Nanobody mutations against an archaeal acyl-CoA thioesterase

An N-terminal methionine sits at one edge of the site on this archaeal acyl-CoA thioesterase, beside a surface made mostly of β-strands. All structures and outcomes here are computed, so statements about binding describe modelled interfaces that no experiment has checked.

Target sequence: MFSSTTEQRVYYADTDHGGVAYYASYLRRFEVGRTELLRELGIEQGELDREGILLPVVEVKCEYKSPALYNDIILIETSIMKIGNKSITFSYGILRKEGRKLLAQGHTVNVFAKGTSSTEIPPDIRKKLEKS

Starting nanobody, numbered sequentially along the chain: QVQLQESGGGLVQAGGSLRLSCTYSGQTLDVSHVGWFRQAPGKERETVATIIISTGATQYADAVKGRFTISRDNAKDTVYLEMNSLKPEDTAVYYCASRAIYSSRNEYENWGQGTQVTVSS

Here is the predicted structure of the unmutated complex.
């Protein structure tokens, strides 16, 4: 399975009054991980946008294991778990870098879309996704 | 620098079971993935199963789905391969390998020496 790791710091704006990351901030971190993984495969979101191809999330799951805290350095470990005809399933692990403690994990299902309709994965994109 | 050592290989009759172990050491916090691979004589090495150390997420080759189970014990820095319903075509040298968290090429960079599994009919 193809994987990518991205580091990020948990900033104060990402936390509530107790210094704990908001639930919604994990979905943003999933997006960061997914974007960087695709870039490593040579799939740029800007190029897809110019071709009228979007990659919306149609399913998300996030399991919270331990809180991320203000000023933590986290690792976003993103993997391609499944490549369908029109979709990709990504899995995510969010770890505190120090000690590699798992803080959260989950997945998204993203579909390729043109306008309001789903579309098959373009062949050139499929080849990039399937290289190991 | 991560070192891996396989154990548990041997001779078994078709339909039998074996459990392989892979213990890794060194910079173990840098390990993101561990995989089992196999190579039969005259064939290319192939992926058998992989596991993400942090989440426990797994993938299997189609030929082994439902018969083999990969698992991990992070307290022991050990990954297992439970092999059930073994067939003669499962005969190969089995290797464990690891991939680093920051591997930019998605390559398994550290390899064990391998353990022979022989399944007799």
């Amino acid at each position: 399975m193809f994987s990518s790791t991205t580091e990020q710091r948990v900033y104060y704006a990402d936390t509530d009054h107790g210094g704990v990351a908001y639930y919604a901030s994990y979905l943003r971190r999933f997006e960061v991980g997914r974007t960087e993984l695709l870039r490593e495969l040579g799939i740029e979101q800007g190029e897809l946008d110019r071709e009228g191809i979007l990659l919306p999330v149609v399913e998300v799951k996030c399991e919270y294991k331990s809180p991320a805290l203000y000023n933590d350095i986290i690792l976003i470990e993103t993997s391609i778990m499944k490549i369908g005809n029109k979709s990709i399933t990504f899995s995510y692990g969010i770890l505190r870098k120090e000690g590699r403690k798992l803080l959260a994990q989950g997945h998204t299902v993203n579909v390729f879309a043109k306008g309001t309709s789903s579309t098959e994965i373009p062949p050139d994109i499929r080849k990039k996704l399937e290289k190991s | 620098q991560v070192q891996l050592q396989e154990s548990g290989g041997g001779l078994v009759q078709a339909g039998g079971s074996l459990r392989l172990s892979c213990t890794y050491s060194g910079q173990t916090l840098d390990v993101s993935h561990v995989g089992w691979f196999r190579q039969a004589p005259g064939k290319e090495r192939e992926t058998v199963a992989t596991i993400i150390i942090s989440t426990g997420a797994t993938q299997y080759a189609d030929a082994v789905k439902g018969r083999f189970t990969i698992s991990r014990d992070n307290a022991k820095d050990t990954v297992y391969l439970e092999m059930n319903s073994l067939k003669p075509e499962d005969t190969a040298v089995y290797y464990c390998a690891s991939r680093a968290i920051y591997s930019s090429r998605n390559e398994y960079e550290n390899w064990g020496q391998g353990t022979q599994v022989t399944v007799s009919s």

At the start, CDR1 meets the target loop around R100, CDR2 lies across the strands bearing E77, M81 and Q105, and CDR3 follows the target from M1 to E7. Each design mutates the nanobody, working from the best design so far.

The first design is A57->Y in CDR2, where alanine only grazes target M81. Predicted binding is improved, and Y57 is kept. The tyrosine lies against target S91, Q105 and G106 and hydrogen bonds to Q105 and the G106 backbone. Covering this patch probably outweighs the packing that binder H33 and I52 lose on target M1.

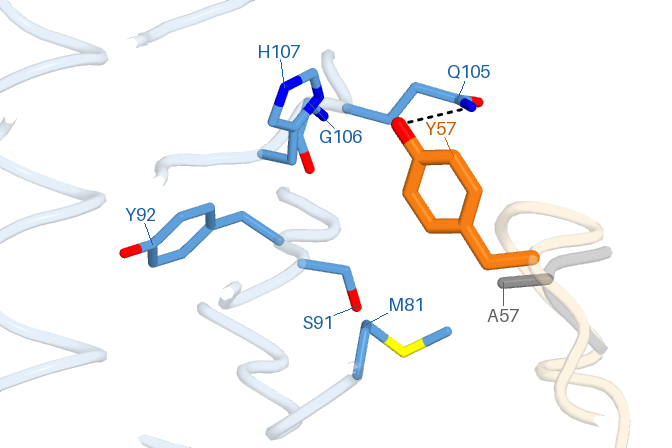
A57->Y near target S91, Q105 and G106, with the old side chain gray, the new one orange and target residues blue. Only one of the repeated predictions is pictured each time, with dashes for its possible hydrogen bonds; some don't hold up in repeat predictions, and the text doesn't count them.

Next is S54->L in CDR2. The serine hydrogen bonds to target E77 and rests against L95. The design is predicted to bind far worse and is dropped. No reliable pose emerges, plausibly because leucine removes a hydrogen bond donor and crowds the carboxylate with nonpolar bulk.

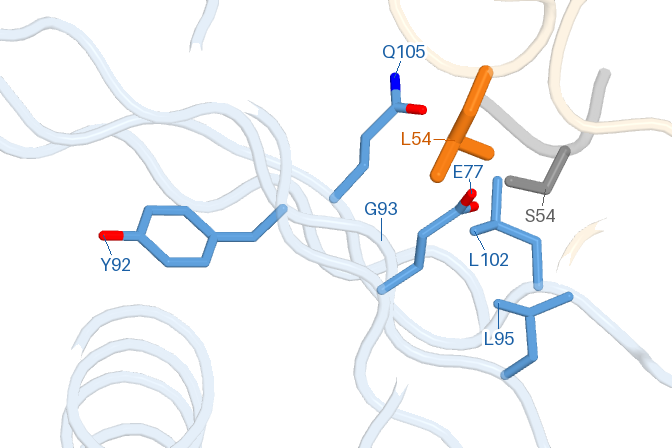
S54->L near target E77 and L95.

Y102->R/N106->T changes two CDR3 residues. Y102 hydrogen bonds to target E7, while N106 packs against F2 and S3 and bonds to the S3 backbone. The pair comes out far behind in the prediction and is discarded. The model cannot place it with confidence, and the effects of the two mutations cannot be separated.

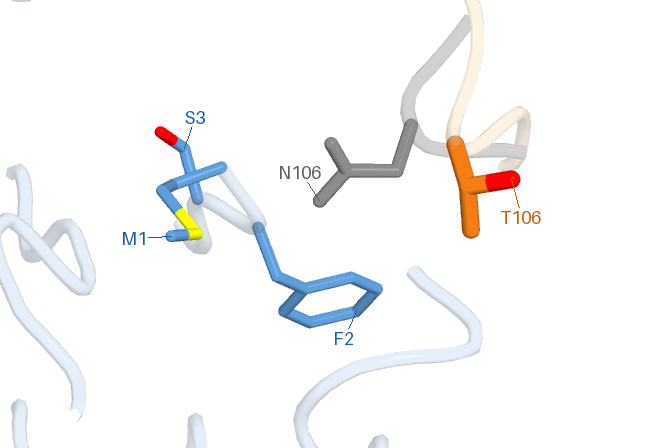
N106->T laid onto the earlier pose, beside target M1, F2 and S3.

R105->G removes a CDR3 arginine that has no lasting contact with the target. The mutation is computed to be favorable and joins Y57. G105 makes a backbone-to-backbone hydrogen bond with target S3. Binder H33, I52 and R99 regain contact with M1, while H33 and N106 give up bonds to S3. Glycine's small size and flexibility probably let the loop approach the target strand.

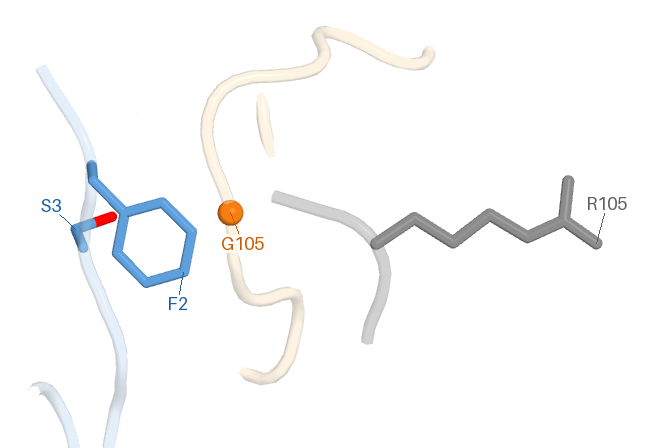
R105->G beside target F2 and S3, with the old binder laid onto the new pose.

S104->K alters the neighboring serine, which now touches target S4 and hydrogen bonds to E40 on a helix. Predicted binding is essentially unchanged, so serine stays. The lysine forms a salt bridge with E40, but binder H33 and R99 lose contacts with target M1, which may cancel the gain.

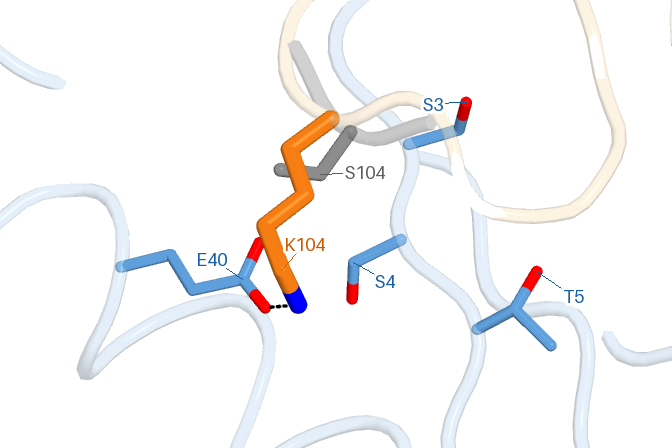
S104->K near target S4 and E40.

I52->W enlarges a CDR2 residue that leans on target M1. Predicted binding is sharply reduced, and isoleucine is retained. There is no dependable pose to inspect, but the indole may be too large for the space against the sheet.

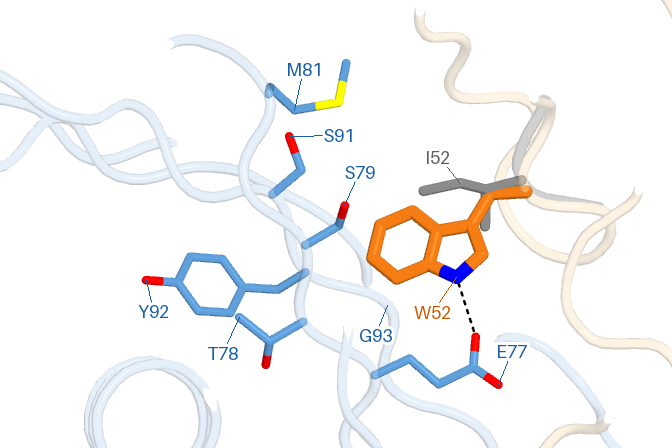
I52->W near target E77, S79, M81 and S91.

G105->S adds a small side chain where the backbone bonds to target S3. This design is predicted to bind worse and is set aside. Serine only brushes F2 and S3. Although binder H33 and R99 gain bonds to S3, Y102 loses target E7 and S104 loses S4 and E40, suggesting that even a small side chain shifts the loop.

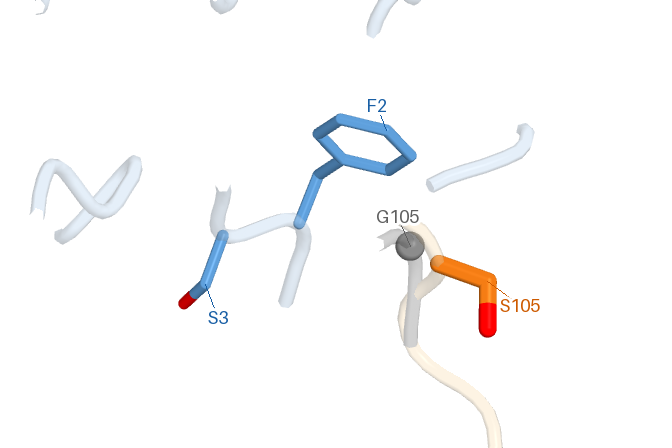
G105->S beside target F2 and S3.

G105->Y puts an aromatic ring at the same S3-bonded position. It is computed to be strongly unfavorable, so glycine remains. The tyrosine finds no stable contact, and binder Y57 loses its packing on target Q105 and G106 and its bond to Q105. Bulk here seems to disturb the fit as far away as CDR2.

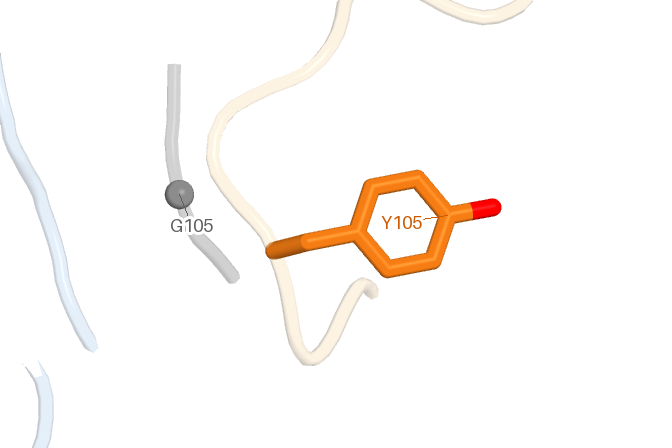
G105->Y, with the old binder laid onto the new pose.

S54->E replaces the hydroxyl that bonds to target E77 with a longer, acidic side chain. The design falls far behind in the prediction and is not kept. Its placement is uncertain, though repulsion from E77 is a likely cause. Both leucine and glutamate are larger than serine and lack its donor group, so size and hydrogen bonding may each matter.

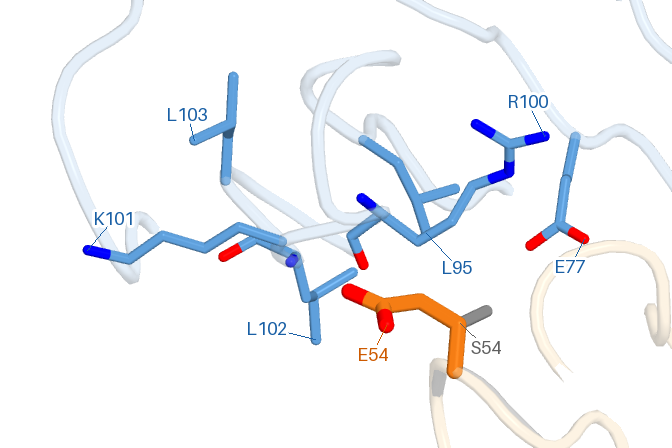
S54->E laid onto the earlier pose, near target E77, L95 and R100.

Y57->S removes the ring that covers target S91, Q105 and G106. Predicted binding is greatly reduced, and tyrosine stays. Serine packs only against M81. Like the original alanine, it appears too short to span the patch, even with a hydroxyl.

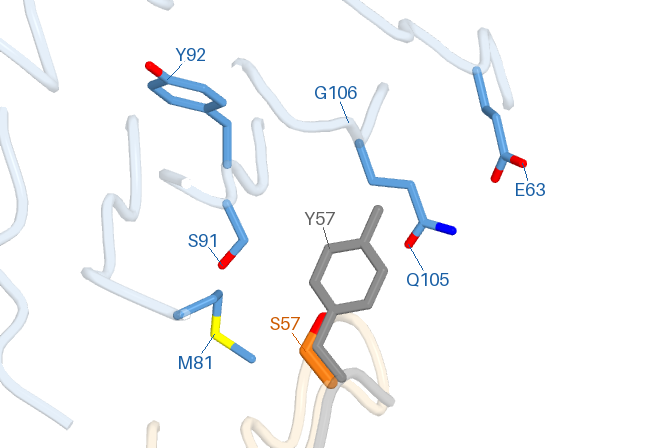
Y57->S near target M81, S91, Q105 and G106.

S103->Y/S104->K returns to CDR3, where S103 skims target S3 and S104 contacts S4 and E40. The pair comes out ahead in the prediction, and both mutations are carried forward. K104 packs against S4 and E40 and forms the E40 salt bridge, while Y103 touches S3 and S4 only lightly. Binder T55 gains a backbone bond to target Q105, and N106 takes over packing on M1 from H33, I52 and Q59. Since K104 alone is neutral, Y103 probably contributes, perhaps by shaping the loop, although its own contacts do not explain the gain.

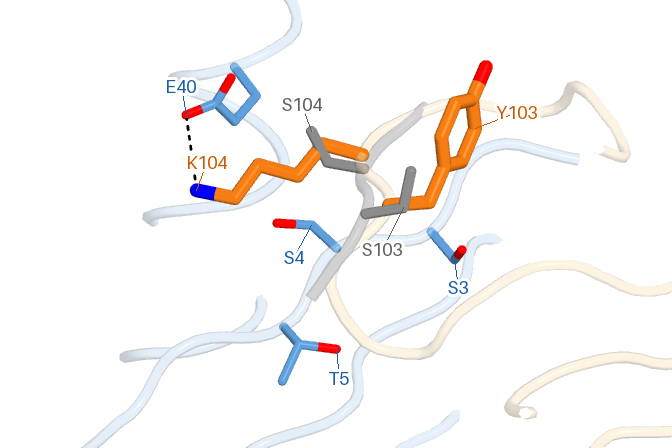
S103->Y/S104->K near target S3, S4, T5 and E40.

Y103->Q exchanges that lightly touching ring for an amide. The prediction is for worse binding, so Y103 is retained. Glutamine hardly reaches target S3, and binder K104 loses its S4 packing, T55 its bond to Q105 and R99 its bond to M1. This supports an indirect, positioning role for the tyrosine.

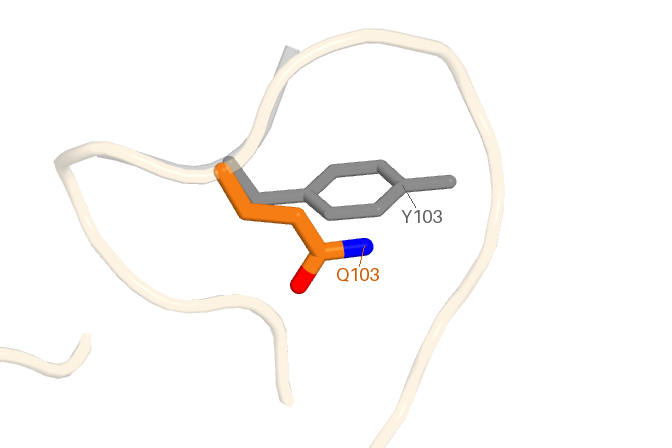
Y103->Q in the binder.

I52->V shortens a side chain now in loose contact with target E77, S79, M81 and S91. The mutation is computed to be unfavorable and is dropped. Valine grazes only E77, and binder N106 loses target M1. Together with the tryptophan result, this suggests a space suited to the size of isoleucine.

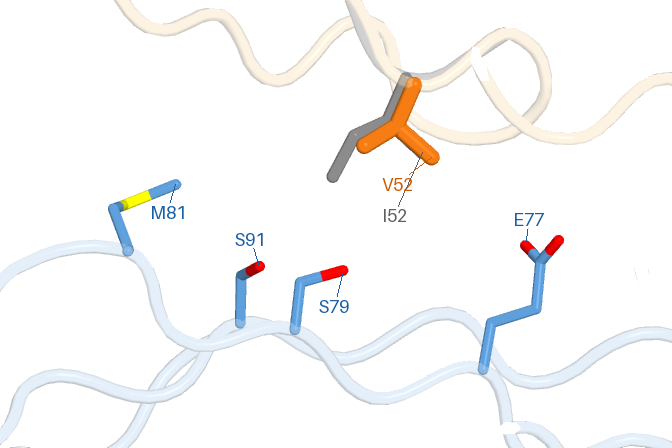
I52->V near target E77, S79, M81 and S91.

R99->S/G105->F changes two CDR3 partners of target S3. R99 hydrogen bonds to S3 and the M1 backbone, and G105 pairs with the S3 backbone. The design is predicted to bind much worse and is discarded, with no trustworthy pose. Bulk at 105 is a plausible cause, but the loss of the arginine's bonds could also be responsible.

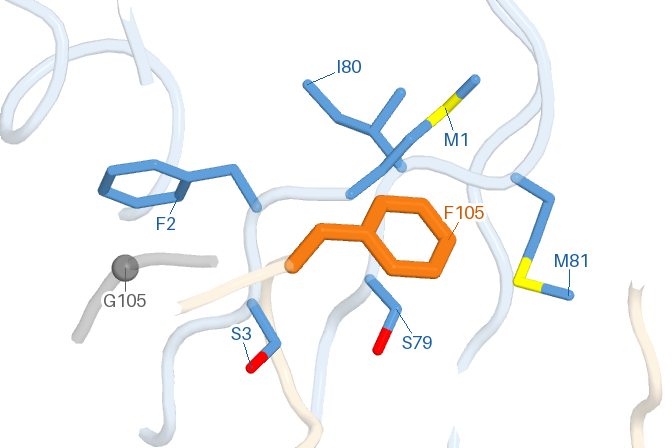
G105->F laid onto the earlier pose, near target M1, F2 and S3.

T58->A trims a CDR2 residue in marginal contact with target M81. Predicted binding is about the same, and the best design so far stands. Alanine keeps that faint contact. Binder N106 gains a bond to the target K131 backbone, while T55 loses its bond to Q105. The threonine side chain seems to contribute little.

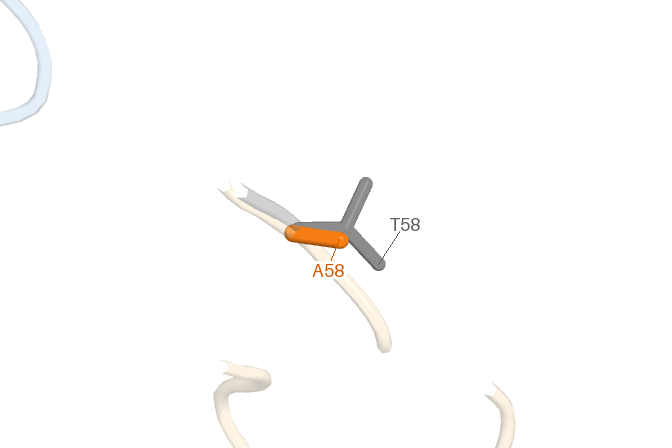
T58->A in the binder.

S32->D changes a CDR1 serine that just reaches target E77. It is computed to be highly unfavorable, and serine stays. The model settles on no convincing pose. As at position 54, a carboxylate placed near E77 is probably repelled.

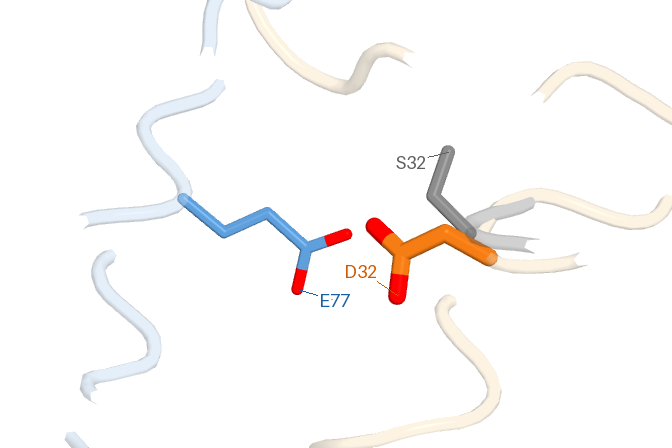
S32->D laid onto the earlier pose, beside target E77.

Y102->V replaces the CDR3 tyrosine that hydrogen bonds to target E7 and now lies against L75. Predicted binding is heavily reduced, and the mutation is not kept. Valine only brushes T5, and in CDR1, L29 loses target R100 and H33 loses its bond to S79. The tyrosine's reach and hydroxyl may help seat the whole nanobody.

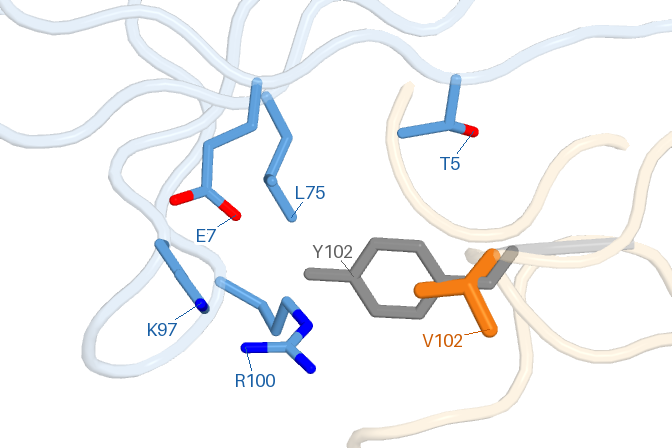
Y102->V near target T5, E7, L75 and R100.

The best design overall is A57->Y/S103->Y/S104->K/R105->G. It is predicted to bind far better than the start, with a confidently modelled interface.

Final sequence: QVQLQESGGGLVQAGGSLRLSCTYSGQTLDVSHVGWFRQAPGKERETVATIIISTGYTQYADAVKGRFTISRDNAKDTVYLEMNSLKPEDTAVYYCASRAIYYKGNEYENWGQGTQVTVSS

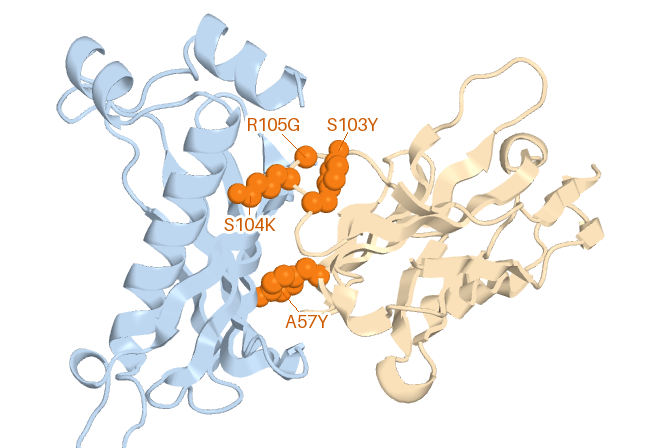
The final complex, with the target pale blue, the binder pale orange and side chains that differ from the start as orange spheres.

The predictions favor a binder with two tyrosine anchors, one at 57 over target S91, Q105 and G106, and one at 102 reaching E7 and L75. They favor glycine at binder 105 for backbone pairing with target S3, a small hydrogen bond donor at 54 facing E77, and an isoleucine-sized side chain at 52. Lysine at 104 pairs with target E40, but a gain appears only with tyrosine at 103. Binder L29 and D30 on target R100, Q59 on M81, R99 on M1 and S3, and I101 on T5 also support the modelled interface, though none is mutated alone. Position 58 tolerates alanine. The predictions argue against acidic residues near target E77, larger residues at binder 54 or 105, tryptophan or valine at 52, and short replacements for either tyrosine anchor.